A minibinder against a polyketide cyclase

The target is a polyketide cyclase from Pseudomonadota, with this sequence: MTEFQFVTEWRISASLAEVYEAITHCLDWPKWWQGSEKVEKLVIGDTNGVGCVHRFIWKGRIPYRLIFDIRVTRIVPLAVIEGQAYGEVIGTGRWNFFHEDGMTIVRFEWHVRINRLWMNLVAPLALPLFRWNHHQIMQQGAEGLARLLHSRLEFVHTSTYSV

The starting binder has this sequence: SNMAEALVALTNEQLYQFLDVVRDIFESILRRAPDPRIERDLEEFLRLKADIQDRLEAGESKSSPEVREKLRRVARLVAIAFRELERQIIN

Folding the sequences together gives this model.
């Protein structure tokens, strides 16, 4: 079973509210996040957004579209967004938001296993490509967000942990 | 050999979808950098793909000695495709 654990940190010289709003408005990601091809709302959540479901379609430099759904399981406004992933990957994602010294710090935790048969067949050969692709997607998001908010991207780093 | 055994275990539909993905990878590699050796590998892959699909649609089992041998050759070509794509994109 192929499983990945990534932790990404972005540091952006923009307000906490602006960064949080851009991340939470995921239907707009294709407009600024290179690699986000499409986002669709499938289920409307409660008044706070918990239980909402969106389908994400990603296409990076690898000639393949990655498709999965995220159900939001927990929201702490301006601090935390948590969700469960289903589809071609299965797992959890958590956005954490902090503000220090004129910068917003975004920490994204992504812990997933591959749920697509052919991907599991090739995983021993393609692990470097899968890791590289995630790093690229997160780099593109940081750069896109900084452009969207007319702000400076001070730091981007992704760590990969083996399970 | 482990990949070839896994390919035998797929449904025909799953196998066809997988073979289409591998074809697309070979084509992407060649669009970035034409290479006669990779072109020959793609040609062999396409011949194997067509023959496997023809045999399976005629009712032959993926477990038959002839189809299993073709899937072993496919597995080696899959390895070439993924390693070459990795080299082009990462390095």
């Amino acid at each position: 079973m192929t499983e990945f654990q990534f932790v990404t940190e972005w540091r952006i010289s923009a307000s906490l509210a602006e960064v949080y709003e851009a991340i939470t408005h995921c239907l707009d990601w294709p407009k600024w996040w290179q690699g986000s091809e499409k986002v669709e709302k499938l289920v409307i959540g409660d008044t706070n957004g918990v239980g909402c479901v969106h389908r994400f379609i990603w296409k990076g430099r690898i000639p393949y579209r990655l498709i999965f759904d995220i159900r939001v399981t927990r929201i702490v406004p301006l601090a935390v967004i948590e969700g469960q992933a289903y589809g071609e990957v299965i797992g959890t994602g958590r956005w954490n938001f902090f503000h220090e010294d004129g910068m917003t710090i975004v920490r994204f935790e992504w812990h997933v296993r591959i749920n697509r048969l052919w991907m599991n067949l090739v995983a021993p050969l393609a692990l470097p490509l899968f890791r590289w692709n995630h790093h690229q997607i997160m780099q593109q998001g940081a750069e896109g967000l900084a452009r969207l908010l007319h702000s400076r991207l001070e730091f981007v780093h992704t760590s990969t942990y083996s399970v | 050999s482990n990949m070839a055994e896994a390919l035998v275990a797929l449904t025909n539909e799953q196998l066809y979808q997988f073979l289409d993905v591998v074809r697309d990878i070979f084509e992407s590699i060649l669009r970035r950098a034409p290479d006669p050796r990779i072109e020959r590998d793609l040609e062999e892959f396409l011949r194997l793909k067509a023959d496997i699909q023809d045999r399976l649609e005629a009712g032959e089992s993926k477990s038959s000695p002839e189809v299993r041998e073709k899937l072993r050759r496919v597995a080696r070509l899959v390895a070439i495709a993924f390693r070459e794509l990795e080299r082009q994109i990462i390095n």

All the structures and binding effects that follow are calculated, and only experiments could confirm them.

1. We begin in the binder's first helix with tyrosine in place of Met3, and this candidate is predicted to bind worse than its parent, the best design so far. Methionine only grazes the target's Leu121, Val122 and Leu125. With tyrosine, the binder cannot be placed reliably, so we have no new contacts to inspect. A rigid ring may fit this edge less easily than a flexible chain.

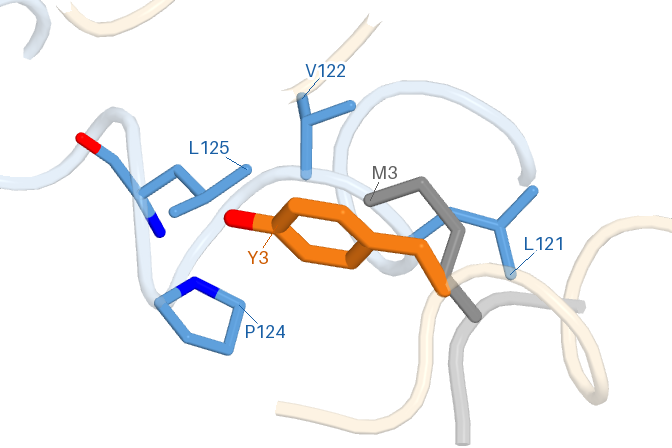
Tyrosine (orange) in place of Met3 (gray) is overlaid on the parent's pose, with target residues Leu121, Val122, Pro124 and Leu125 in blue. The close-ups each come from a single predicted structure, whose polar contacts are dashed; a bond that most other predictions lack is treated as absent in the text.

2. With lysine in place of Phe82, in the binder's fourth helix, the predicted effect is negative. The parent's ring rests against Val122 and Ala126 on a helical stretch of the target, while the lysine candidate yields no trustworthy bound arrangement. A likely reason is that these nonpolar residues cannot compensate a charged group for the water it would lose.

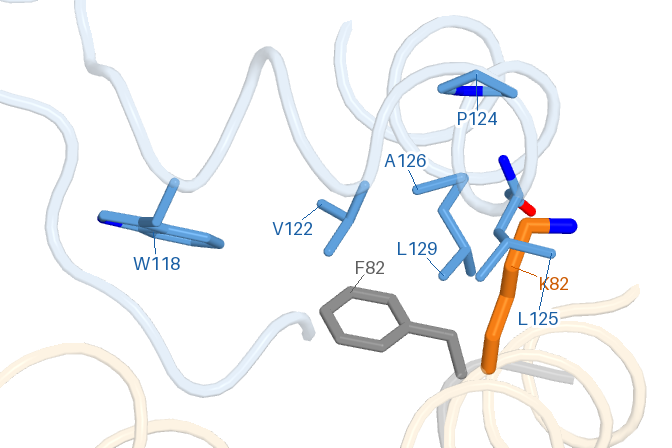
Lysine in place of Phe82 is overlaid on the parent's pose, near the target's Val122, Leu125, Ala126 and Leu129.

3. Tyrosine in place of Phe82 is predicted to bind about as well as the parent. The binder sits differently, though. Where phenylalanine meets the target's Val122 and Ala126, tyrosine lies against Leu125, Pro128 and Leu129 and forms a hydrogen bond to the Leu125 backbone. A similar ring seems acceptable here, but it brings no net gain, and phenylalanine stays.

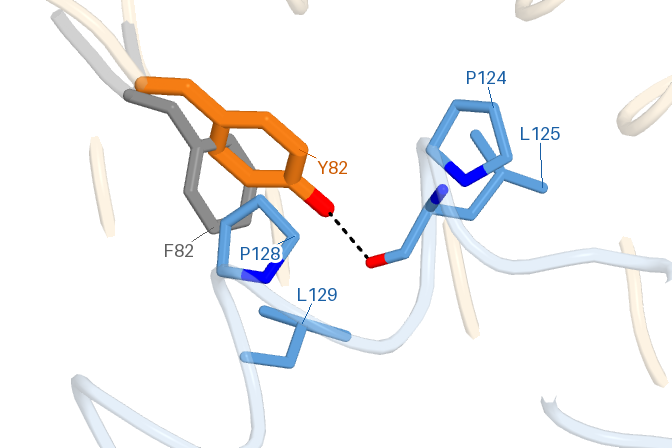
Tyrosine in place of Phe82 is shown with the parent laid onto the new pose, beside the target's Pro124, Leu125, Pro128 and Leu129.

4. Near the end of the fourth helix, methionine in place of Ile89 is expected to reduce affinity. Isoleucine leans on the target's Trp132, and the methionine candidate's position on the target is uncertain. Both side chains are hydrophobic, so the difference may lie in shape: methionine is unbranched and has more freedom to lose on binding.

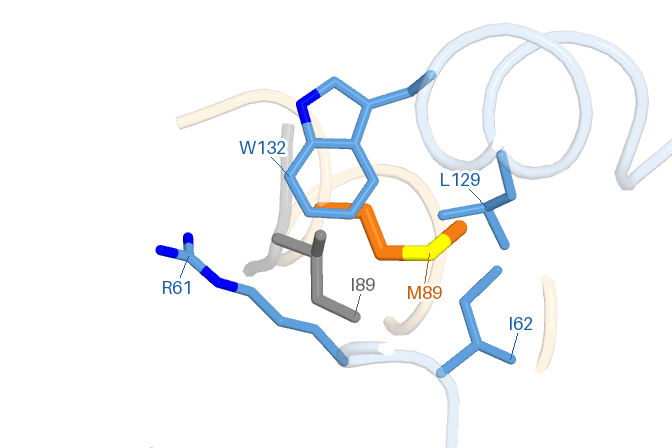
Methionine in place of Ile89 is superimposed on the parent's pose, with the target's Arg61, Ile62, Leu129 and Trp132.

5. One position along, tryptophan in place of Ile90 has a negative predicted effect. The parent's isoleucine nestles among the target's Pro128, Leu129 and Trp132. No dependable complex emerges with tryptophan, so we can only infer that its double ring is too bulky for that spot.

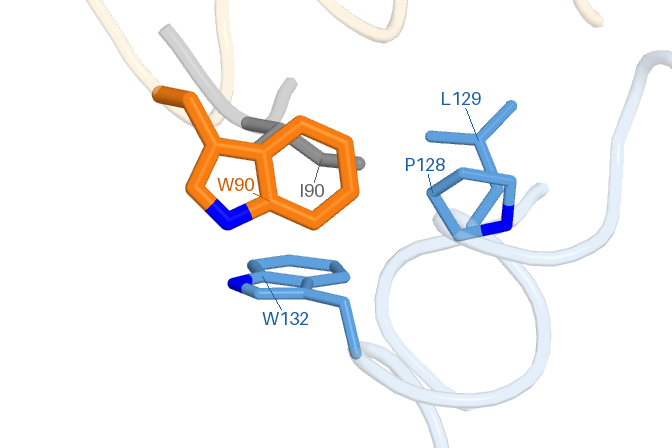
Tryptophan in place of Ile90 appears with the target's Pro128, Leu129 and Trp132.

6. Back in the first helix, the candidate with isoleucine in place of Ala6 is predicted to bind worse. Alanine's methyl group already reaches the target's Leu121. A larger, branched side chain might hold the surfaces apart, although this candidate's placement is too uncertain to show it. Our parent is still the starting design.

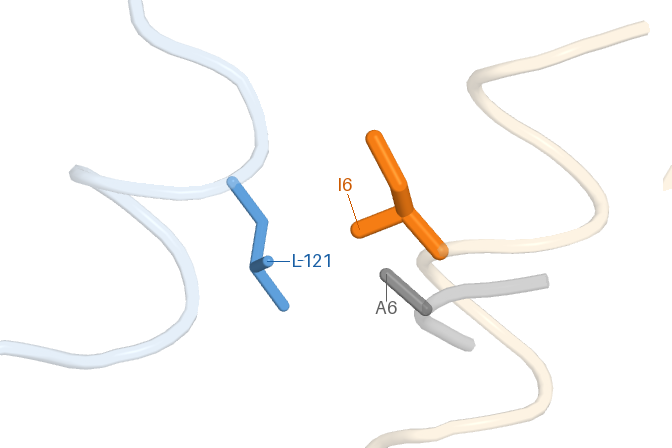
Isoleucine in place of Ala6 is drawn beside the target's Leu121.

7. In the binder's second helix, glutamate in place of Gln14 is expected to enhance affinity greatly. Both side chains merely brush the target's Leu117, so the contacts do not explain the gain. The mutation adds a negative charge with little change in size, and attraction to the target's Arg116, next to Leu117, is one possibility. This candidate becomes the parent.

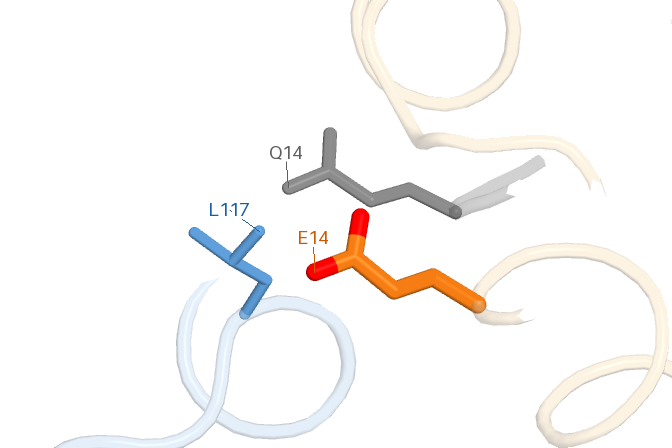
Glutamate in place of Gln14 is shown with the target's Leu117.

8. Glutamine in place of Glu86, in the fourth helix, leaves predicted binding about the same. Either residue lies against the target's Pro128 and Leu129, and glutamine adds a hydrogen bond to the backbone of the target's Leu125. Such a bond may do little more than replace one made with water. We keep Glu86.

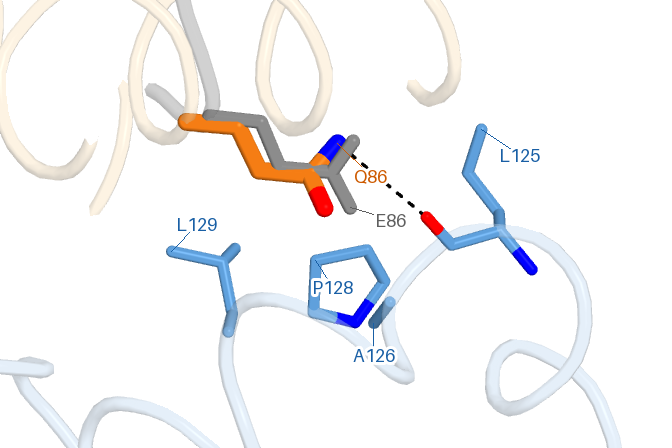
Glutamine in place of Glu86 appears alongside the target's Leu125, Ala126, Pro128 and Leu129.

9. For leucine in place of Ile89, the predicted effect is positive. The two isomers both contact the target's Trp132, so no new partner accounts for it. Leucine branches farther from the backbone, which generally suits a helix and may fit the ring better. Together with the methionine result on the earlier parent, this suggests that shape matters as well as hydrophobicity. Leu89 joins Glu14 in the parent.

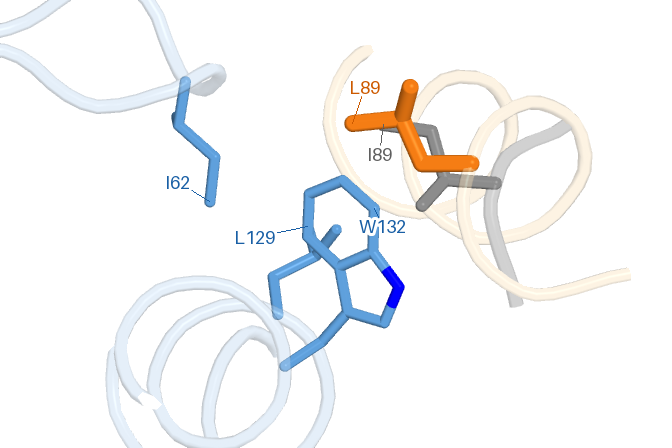
Leucine in place of Ile89 is drawn with the target's Ile62, Leu129 and Trp132.

10. Arginine in place of Val21, in the second helix, is predicted to bind far worse. Valine sits against the target's aromatic Tyr64 and Trp118. Arginine keeps Trp118, loses Tyr64 and brings its positive charge close to the target's Arg116.

Other contacts shift too. The target's Leu121 exchanges binder Met3 and Ala6 for Phe18, its Pro63 exchanges binder Asp24 for Ser28, and its Val122 picks up Met3. Charge repulsion and disturbed packing probably both contribute, and Val21 stays.

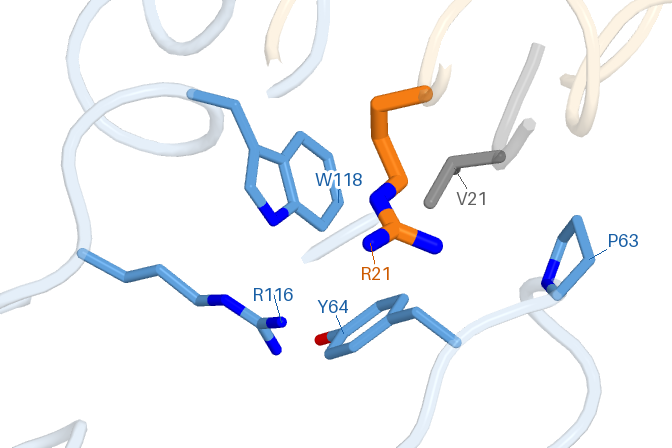
Arginine in place of Val21 is shown among the target's Pro63, Tyr64, Arg116 and Trp118.

11. In the same helix, leucine in place of Phe18 is expected to enhance affinity. Leucine retains the ring's contacts with the target's Trp118 and Val122. Elsewhere, binder Met3 reaches target Leu125, binder Leu10 reaches target Trp118, and binder Glu14 forms a salt bridge with target Arg116. The smaller side chain may let its neighbours settle closer to the target. We carry Leu18 forward.

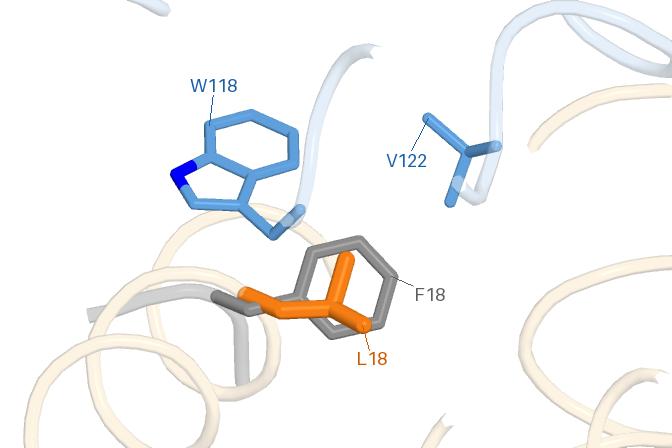
Leucine in place of Phe18 appears next to the target's Trp118 and Val122.

12. With proline in place of Thr11, in the loop between the binder's first two helices, the candidate is predicted to bind better. Threonine has no consistent contact with the target, whereas proline rests on its Leu117, and binder Glu14 gains a hydrogen bond to that leucine's backbone. The target's Leu125 also trades binder Met3 and Ala79 for Phe82. Proline plausibly supplies nonpolar surface while stiffening the loop, and it passes into the new parent.

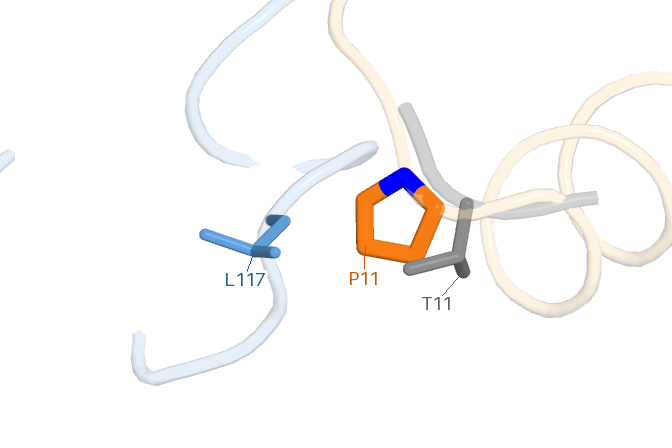
Proline in place of Thr11 is drawn beside the target's Leu117.

13. On this parent we again see tyrosine in place of Phe82, and the predicted effect is roughly neutral. This time both rings touch the same target residues, Val122, Leu125 and Ala126. The shared ring appears to do the work, with the hydroxyl adding little, and the parent is unchanged.

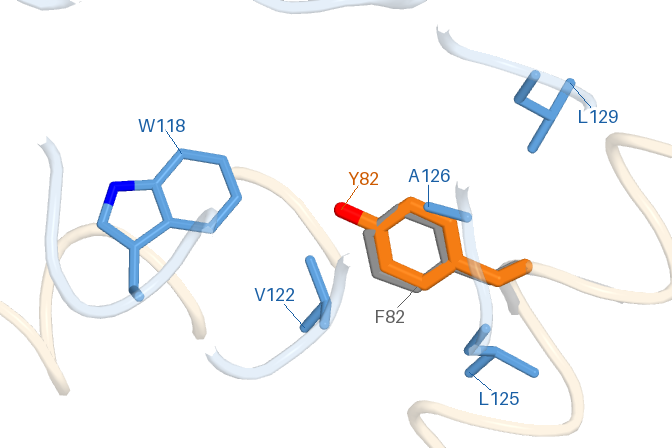
Tyrosine in place of Phe82 is shown with the target's Trp118, Val122, Leu125, Ala126 and Leu129.

14. Methionine in place of Glu86 is expected to make little difference to affinity. Like glutamate, it lies along the target's Pro128 and Leu129. Binder Phe82 gains contact with Leu129 as binder Ile90 loses it, and binder Leu85 parts from the target's Ile62. Since glutamate, glutamine and methionine fare alike, this position probably contributes through its carbon chain more than its tip. Glu86 remains.

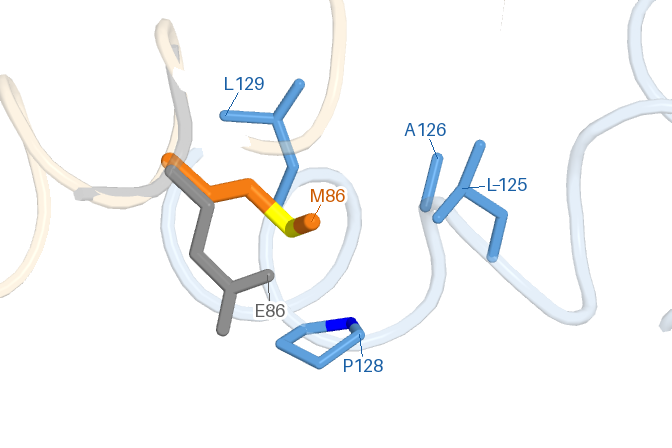
Methionine in place of Glu86 appears with the target's Leu125, Ala126, Pro128 and Leu129.

15. For histidine in place of Phe82, the predicted effect is strongly negative. Histidine keeps the target's Leu125 and Ala126, adds Leu129 and forms a hydrogen bond to the Leu125 backbone, but it gives up Val122. Binder Leu18 also loses Val122, and binder Met3 loses the target's Leu121. A smaller, more polar ring seems to cover this hydrophobic patch poorly, even with a hydrogen bond. We keep phenylalanine.

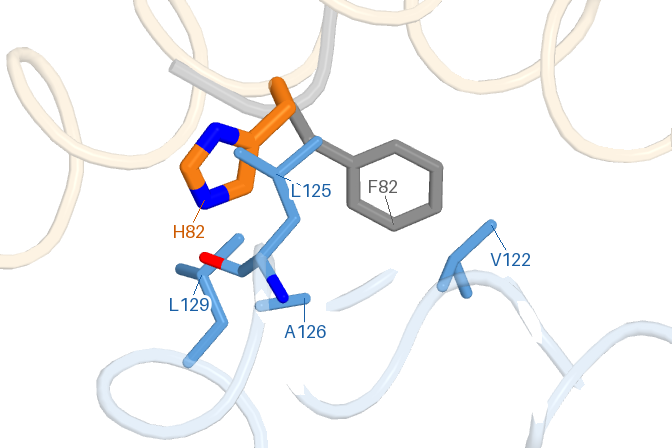
Histidine in place of Phe82 is drawn among the target's Val122, Leu125, Ala126 and Leu129.

16. Arginine in place of Leu85, in the fourth helix, is expected to reduce affinity. Leucine spans the target's Ile62, in a loop, and Leu129, in a helix, while arginine holds only Leu129. Binder Phe82 loses target Leu125, and binder Leu89 loses target Arg61. New contacts do appear, from binder Met3 and Ala79 to Leu125 and from binder Gln17 to target Trp118, but they apparently cannot offset a charge in this nonpolar site. Leu85 stays.

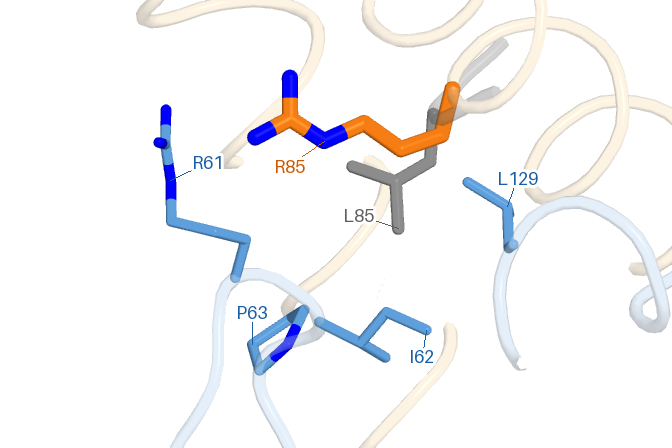
Arginine in place of Leu85 is shown with the target's Arg61, Ile62, Pro63 and Leu129.

The best design overall is candidate 12, which carries proline in place of Thr11, glutamate in place of Gln14, leucine in place of Phe18 and leucine in place of Ile89. It is predicted to bind far better than the starting design, and its interface is modelled with confidence.

Here is its sequence: SNMAEALVALPNEELYQLLDVVRDIFESILRRAPDPRIERDLEEFLRLKADIQDRLEAGESKSSPEVREKLRRVARLVAIAFRELERQLIN

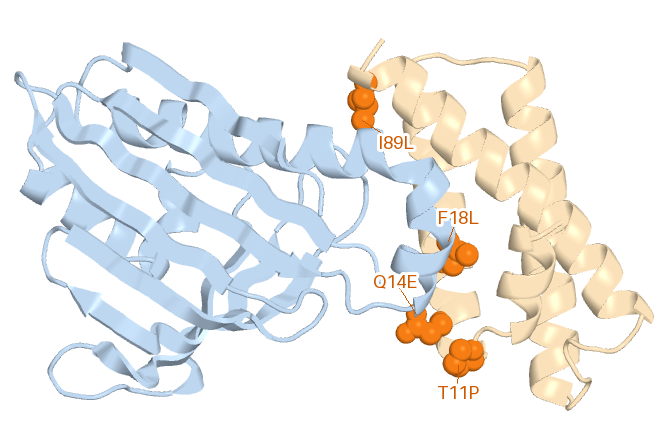
The whole final complex shows the target in pale blue and the binder in pale orange, with side chains that differ from the start as orange spheres.

So what does this target want from a binder? The predictions favor a hydrophobic face that covers the target's helical residues from Leu117 to Trp132 and reaches its loop from Arg61 to Tyr64. At one end, they favor glutamate at binder position 14, the mutation with the largest predicted gain. In the final model it pairs with the target's Arg116 and forms hydrogen bonds to the backbone of Leu117 and Trp118. Around it, they favor compact nonpolar binder residues: Ala6 against target Leu121, Pro11 against Leu117, Leu18 against Trp118 and Val122, and Val21 against Tyr64 and Trp118.

On the binder's fourth helix, the predictions favor phenylalanine or tyrosine at position 82, over the target's Val122, Leu125 and Ala126. They also favor branched hydrophobic side chains, binder Leu85, Leu89 and Ile90, around the target's Leu129 and Trp132. Binder position 86 is more tolerant, accepting glutamate, glutamine or methionine.

They disfavor positive charge at binder positions 21, 82 and 85, histidine at 82, methionine at 89, and the bulkier residues tried at 3, 6 and 90. An added hydrogen bond to the target's Leu125 backbone improves none of the candidates that make it, so along that stretch the predictions favor keeping a close nonpolar fit.